# A helical minibinder against a fungal cyanovirin-N domain

A phenylalanine set in a glycine-rich loop is the landmark of this site on a cyanovirin-N domain-containing protein from the Colletotrichum graminicola species complex. Beside the loop, the target's strands present a patch of acidic side chains.

The target sequence: MQISAITSIILGLVSVQVSASGFKKTCNTVELNGLTLSAECATGLGFNGGTSDLDLNKCFFALNGQVSCGAGGISGCKCSQTDVAAMSCTCPDNSGKQLTNNVDLDACLSNSDGQLSC

The starting binder, a 71-residue design: LKHQIKMVLKMIKMVQKMMKPVRNQIRMLRKNKNPSQMQKMKLKMLEKQRKMYRMEFKMLEMQLKMLLSQQ

Folding the sequences together gives this model.
Amino acid sequence: MQISAITSIILGLVSVQVSASGFKKTCNTVELNGLTLSAECATGLGFNGGTSDLDLNKCFFALNGQVSCGAGGISGCKCSQTDVAAMSCTCPDNSGKQLTNNVDLDACLSNSDGQLSC
Amino acid sequence: LKHQIKMVLKMIKMVQKMMKPVRNQIRMLRKNKNPSQMQKMKLKMLEKQRKMYRMEFKMLEMQLKMLLSQQ
């Protein structure tokens, strides 16, 4: 039993922690046009899967001016790319005040066999 | 079997070579902030063409997977 069994349980718990995505590692040529994200992502066999377009409204929602992962839409937001897998979104809160969000796209999006997904 | 794998790989490379100019034209048209109606129609046609090449690539990749599993 000893330390090895306890270490295995702890490592097992850490292994169960789910990473939300990670498309940045296997995708290149990442471009944001409006709320459509485009990237060229590798397939399971390692080929360039071609350009995949993803409507970010399917992947993000805004609640009281704050952007989170999940379906619901961010059509009320104005977003611009700030880094390879990051964007800044300005969204209205419940009062109509414009709030700026820094969104990590890599936390919410993944590469599914050469296609961007969420 | 080796000849079939080599042929499918050659077809994959050919399809990807055909996709590249379509991809580049789409990127150029999307950078235009004030596109004409003709440019909007051309963009839609190119996106359809890209979808067709992507489907052809996926079919070839599946065929390659099947051939590789027979080795």

All structures and binding outcomes here are computed, and none has been checked by experiment.

Two binder helices meet the site. Leu9 and Ile12 on helix 1, with Phe57, Glu61 and Leu64 on helix 2, surround that phenylalanine, target Phe47. The binder's Arg23, Arg27, Arg30 and Arg50 face the acidic patch of target Glu31, Glu40 and Asp53. Each variant is built on the current lead, initially the starting design, and compared with it. Substitutions carry forward only when a variant takes the lead.

## Arginines facing the acidic strands

With Arg27 to Glu and Arg50 to Ile, predicted affinity is far lower. In the lead, these arginines form salt bridges with target Glu31 and Asp53 respectively, and Arg50 also lies against target Thr51. The variant cannot be placed reliably, plausibly because it removes both positive charges and brings a carboxylate toward an acidic surface.

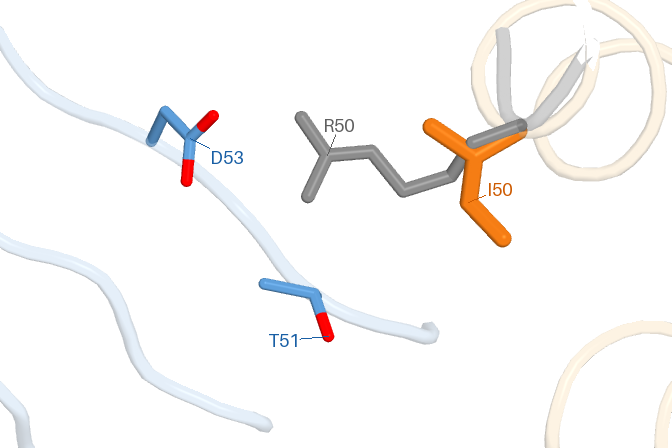
Arg50 to Ile near target Thr51 and Asp53, with the old side chain gray, the new one orange and target residues blue. The close-ups each come from a single predicted structure, whose polar contacts are dashed; the text goes by what most predictions agree on, which may be fewer bonds.

Arg50 to Phe with Arg54 to Lys is predicted to diminish binding sharply. Arg54 normally hydrogen-bonds to the backbone of target Gly49, Gly50 and Gly114. Lysine keeps its charge with a shorter reach, while phenylalanine cannot replace the salt bridge to Asp53. No dependable complex emerges to show which matters.

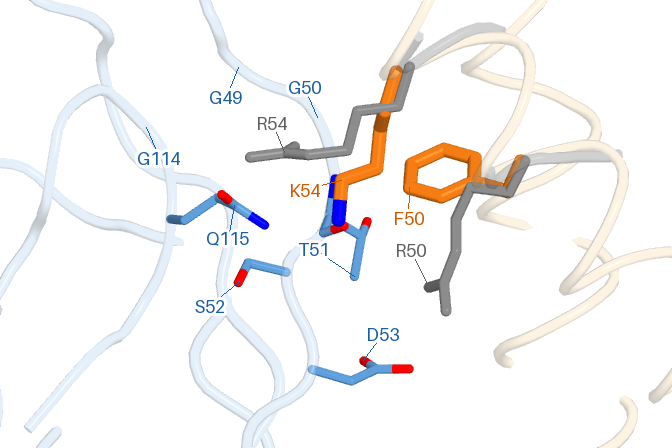
Arg50 to Phe and Arg54 to Lys beside target Gly49, Gly50, Asp53 and Gly114.

Combining Arg30 to Ser with Lys58 to Leu makes predicted binding much weaker. Arg30 hydrogen-bonds to target Ser38 and shares Asp53 with Arg50, whereas Lys58 only grazes target Gln115. Losing the arginine seems the likelier cause, although the variant's placement is uncertain.

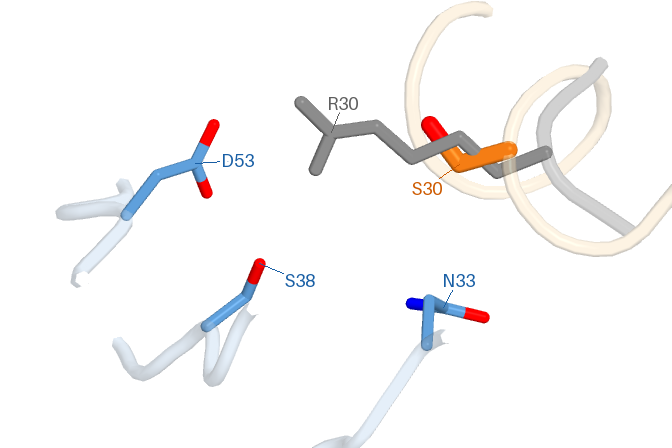
Arg30 to Ser with target Asn33, Ser38 and Asp53.

For Arg27 to Lys and Arg50 to Gln, computed binding goes down steeply. Lysine could in principle still pair with target Glu31, but neutral glutamine cannot form a salt bridge with Asp53. The binder finds no convincing position, so simply keeping these side chains long and polar appears insufficient.

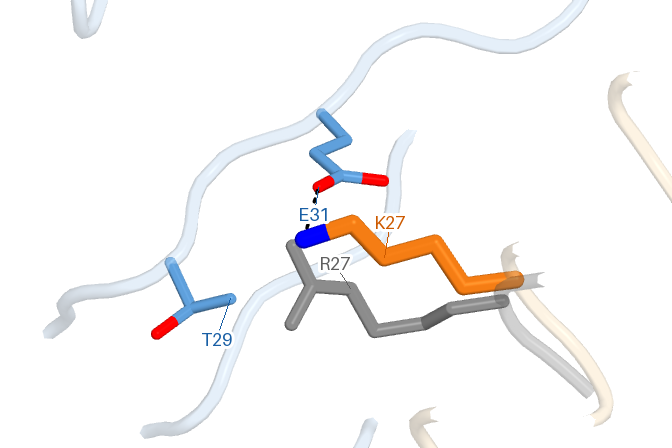
Arg27 to Lys next to target Thr29 and Glu31.

The variant carrying Arg23 to Lys and Arg27 to Leu is predicted to bind far more weakly. Arg23 pairs with target Glu40 and rests on Thr51 in the lead. Lysine preserves that charge, but leucine offers Glu31 no ionic partner, a possible reason why no clear binding mode appears.

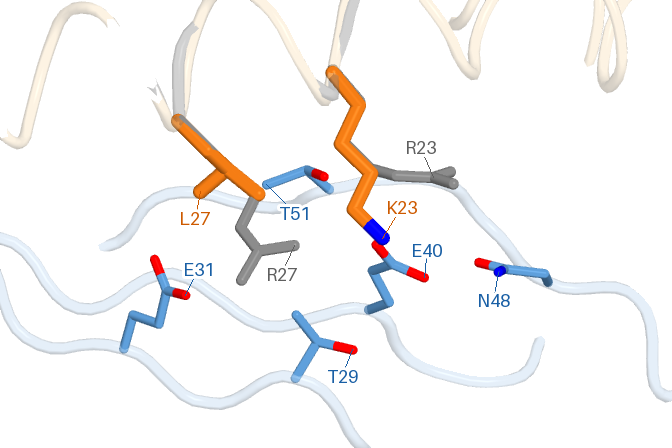
Arg23 to Lys and Arg27 to Leu among target Glu31, Glu40 and Thr51.

## Around the phenylalanine loop

Leu9 to Lys plus Gln16 to Met gives much lower predicted affinity. Leu9 covers part of target Phe47, and Gln16 hydrogen-bonds to the backbone of target Asn48. The new geometry is unresolved, but lysine would put a charge beside the aromatic ring, and methionine lacks glutamine's amide.

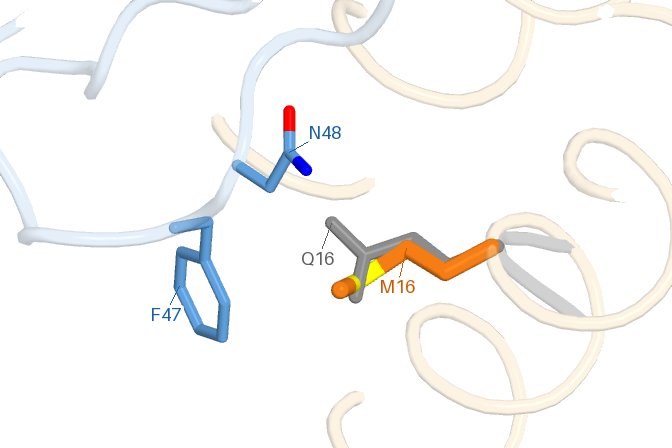
Gln16 to Met beside target Phe47 and Asn48.

After Ile12 to Val and Glu61 to Ser, computed binding goes down a long way. Both original residues touch target Phe47, and Glu61 also fits against Thr43 and Leu45 while hydrogen-bonding to Thr43. Shortening both probably leaves the loop poorly covered, though there is no trustworthy model of the new contacts.

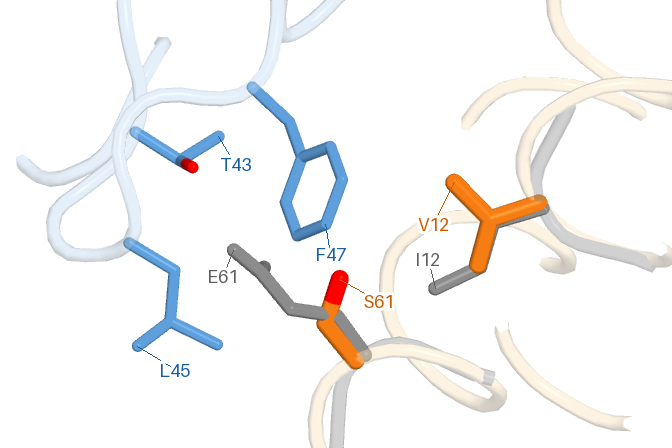
Ile12 to Val and Glu61 to Ser around target Thr43, Leu45 and Phe47.

## The helix bodies and the interface rim

Met14 to Gln with Val22 to Pro is predicted to boost binding, and this variant becomes the current lead. Neither helix 1 position makes a persistent target contact before or after, so contacts do not explain the gain. Proline can bend a helix and might alter how this one is presented, but that is conjecture.

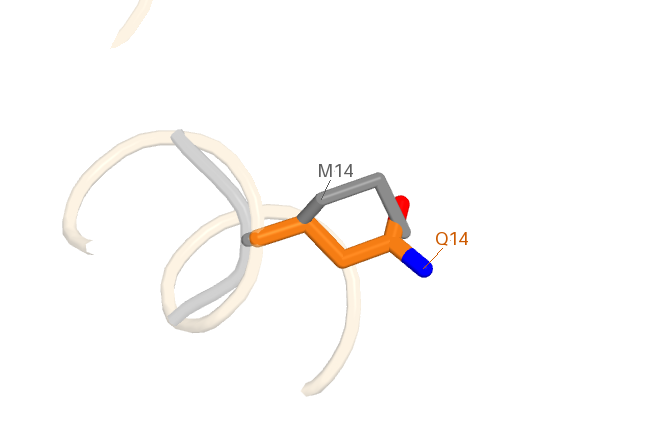
Met14 to Gln, with no target residue near enough to draw.

With Leu9 to Met and Met41 to Lys, predicted affinity is higher, and both substitutions are kept. Position 9 gives up its steady contact with target Phe47 in this model, and position 41, on helix 2, has no consistent target contact as either residue. The interface offers no evident explanation.

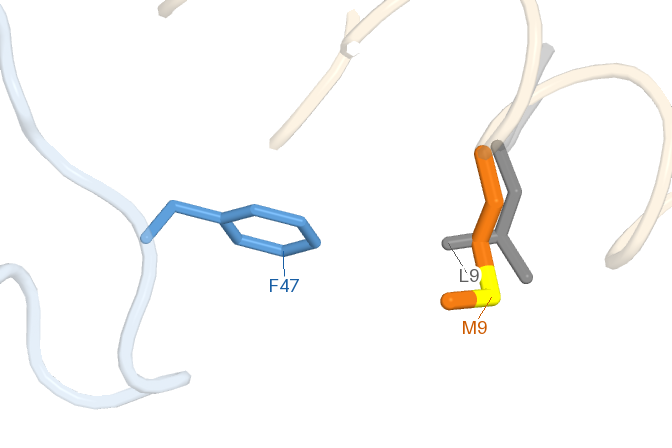
Leu9 to Met near target Phe47.

## Across the loops and strands

Arg23 to Asn and Glu61 to Arg leave predicted binding far weaker. Glu61 sits near target Asp113, so reversing its charge looks attractive on paper. However, arginine may not reproduce its fit against Thr43, Leu45 and Phe47, and asparagine cannot keep the salt bridge to Glu40. The complex is too uncertain to inspect.

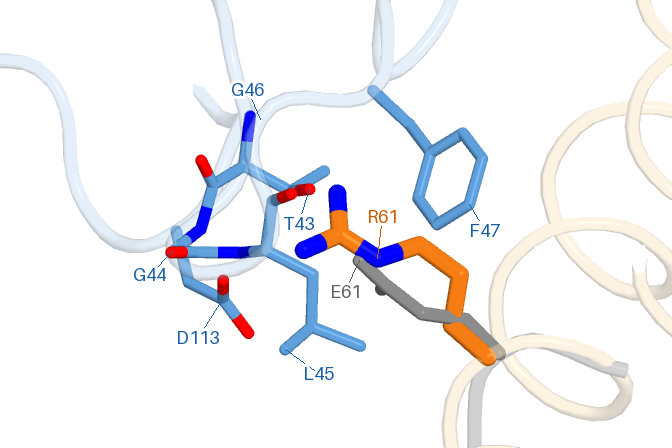
Glu61 to Arg with target Thr43, Leu45, Phe47 and Asp113.

Pairing Arg54 to Leu with Glu61 to His is predicted to diminish binding greatly. Leucine cannot make Arg54's hydrogen bonds, now to target Gly49 and Gly114, and a histidine ring may fit poorly where glutamate meets Thr43. Without a credible docked arrangement, both remain possibilities.

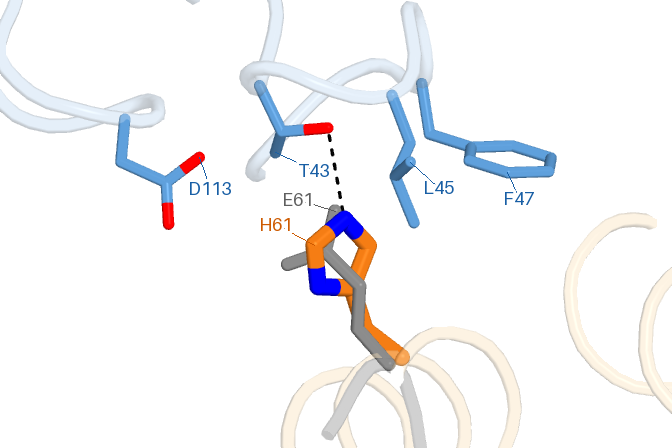
Glu61 to His among target Thr43, Leu45, Phe47 and Asp113.

For Arg27 to Asn with Leu64 to Ile, predicted affinity is much lower. Asn27 hydrogen-bonds to target Glu31 in place of the salt bridge. Leu64 nestles against target Leu45 and Phe47, whereas Ile64, branching closer to the backbone, merely brushes Leu45. Elsewhere, binder Arg54 loses its glycine hydrogen bonds, and Arg23's new contacts with target Thr29 and Thr51 apparently fail to compensate.

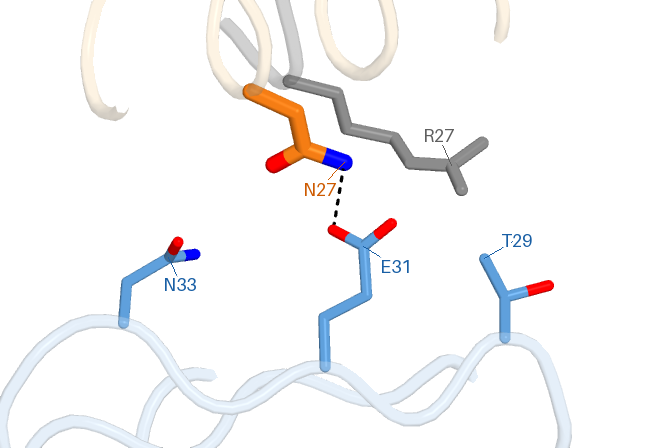
Arg27 to Asn beside target Thr29, Glu31 and Asn33.

Gln16 to Met and Glu61 to Thr yield a design predicted to bind much more weakly. Its position on the target is ill-defined. Methionine forfeits the hydrogen bond to target Asn48, and threonine, despite its hydroxyl, may be too short to cover Thr43, Leu45 and Phe47 as glutamate does.

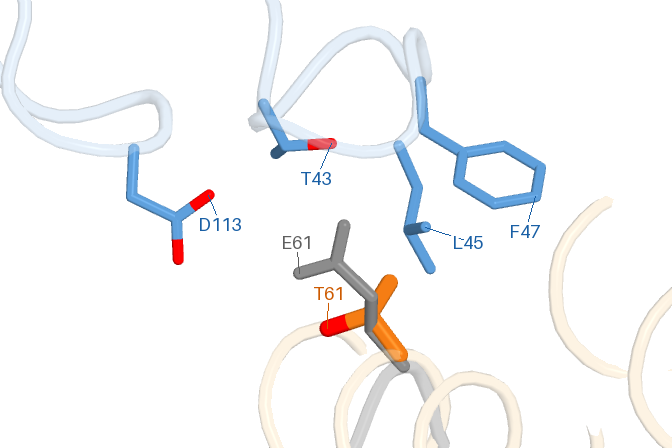
Glu61 to Thr near target Thr43, Leu45, Phe47 and Asp113.

With Arg30 to Glu and Arg50 to Gln, computed binding goes down heavily. Both arginines converge on target Asp53 in the lead, with Arg30 also touching Asn33 and Ser38. Replacing them with an acid and a neutral amide probably turns attraction into repulsion, consistent with the lack of a settled complex.

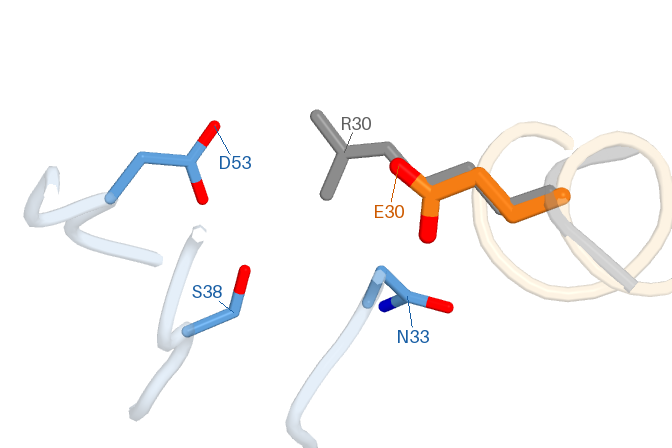
Arg30 to Glu facing target Asn33, Ser38 and Asp53.

Ile12 to Trp alongside Arg54 to Asn makes predicted binding far weaker. Tryptophan may crowd target Phe47 where isoleucine fits, and asparagine is unlikely to reach both Gly49 and Gly114. Neither idea can be checked, since the variant docks unreliably.

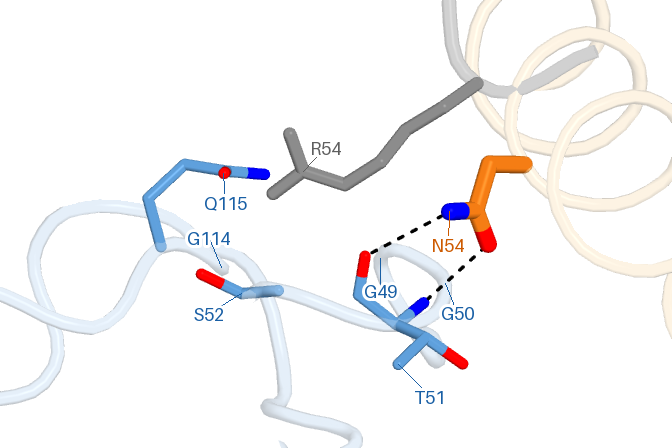
Arg54 to Asn near target Gly49, Gly50 and Gly114.

Arg50 to Val and Lys65 to Arg bring predicted affinity much lower. In the current lead, Lys65 leans on target Leu45 and pairs with Asp113, roles arginine could plausibly fill. Valine cannot pair with Asp53, making position 50 the stronger suspect, though no firm placement confirms it.

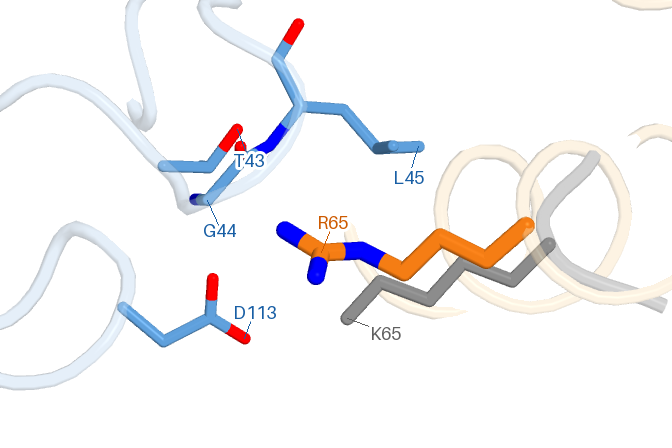
Lys65 to Arg beside target Leu45 and Asp113.

## Near the target's Gly50 and Thr51

The combination of Arg54 to Leu and Lys58 to Ser is predicted to bind far more weakly. Leu54 rests on target Gly50 instead of making backbone hydrogen bonds, and Ser58 loses lysine's glancing contacts with Asp113 and Gln115. Binder Arg27 shifts its packing from target Glu31 to Thr29, while Arg30 lets go of Asn33 and Ser38. That disturbance along the strands may contribute to the loss.

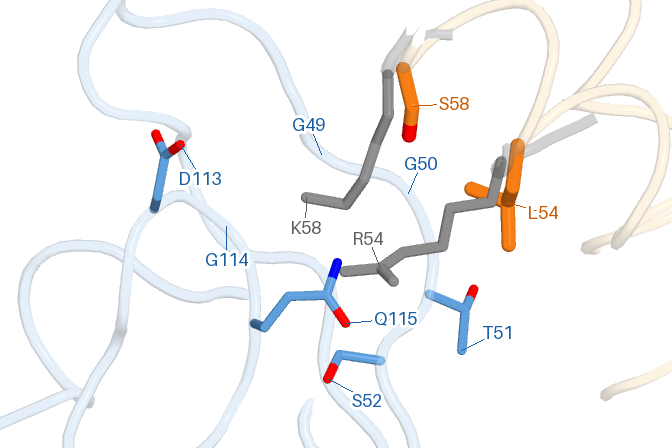
Arg54 to Leu and Lys58 to Ser with target Gly50, Asp113 and Gln115.

With Arg23 to Ala and Arg54 to Ile, computed binding goes up, and the variant takes the lead. Ala23 only skims target Thr51, giving up the salt bridge to Glu40. Ile54 trades backbone hydrogen bonds for packing against target Gly50, whose lack of a side chain allows close approach. Binder Arg27 again gains contact with Thr29, but this time Arg30 keeps its contacts. The two replaced arginines are thus dispensable together, although neither substitution can be credited alone.

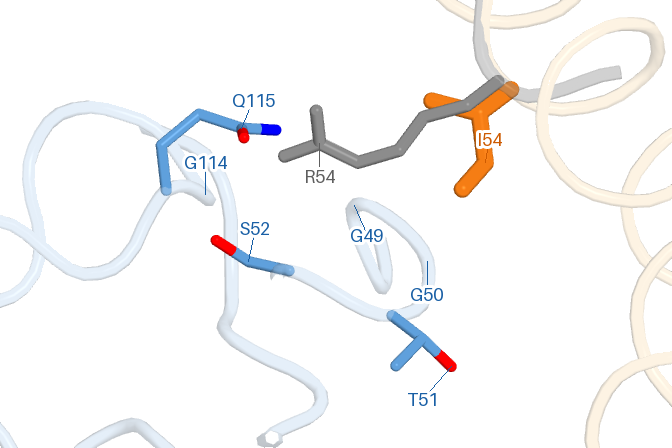
Arg54 to Ile beside target Gly49, Gly50 and Thr51.

Ala23 to Glu with Lys65 to Arg is predicted to diminish binding severely. Glu23 hydrogen-bonds to target Thr51 but brings its negative charge close to Glu40, and binder Ile54 loses contact with Gly50. Arg65 retains lysine's interactions with target Leu45 and Asp113, so repulsion at position 23 is the more plausible cause.

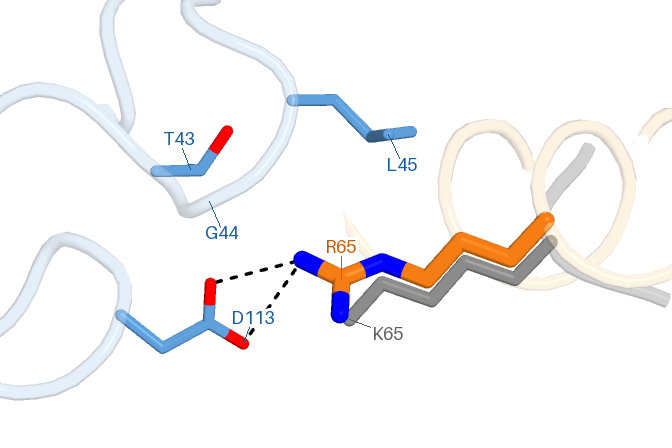
Lys65 to Arg with target Thr43, Gly44, Leu45 and Asp113.

## The whole interface

The best design carries Leu9 to Met, Met14 to Gln, Val22 to Pro, Arg23 to Ala, Met41 to Lys and Arg54 to Ile. Its predicted binding is far stronger than the starting design's, and its interface is modelled with confidence. Here Met9 does touch target Phe47, and Arg27 pairs with both target Glu31 and Glu40.

Its sequence: LKHQIKMVMKMIKQVQKMMKPPANQIRMLRKNKNPSQMQKKKLKMLEKQRKMYIMEFKMLEMQLKMLLSQQ

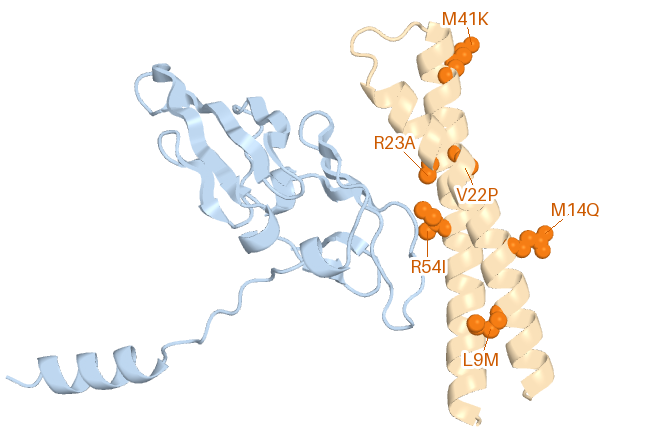
The final complex, with the target pale blue, the binder pale orange and side chains that differ from the start as orange spheres.

The predictions favor arginines at binder positions 27, 30 and 50, answering target Glu31, Glu40 and Asp53. Around target Phe47, they favor a hydrophobic cradle of Met9, Ile12, Phe57 and Leu64, although Phe57 is never varied. Polar binder residues secure its edges: Gln16 bonds to the target's Asn48 backbone, Glu61 lies along the loop and bonds to Thr43, and Lys65 pairs with Asp113. Small Ala23 together with nonpolar Ile54 is preferred over the original arginines.

Because every variant changes two residues, these individual roles remain inferences. On that footing, the predictions argue against removing the positive charges at 27, 30 and 50, placing acids opposite the acidic strands, reshaping the cradle at 12 or 64, and replacing Glu61 merely because a like charge sits nearby.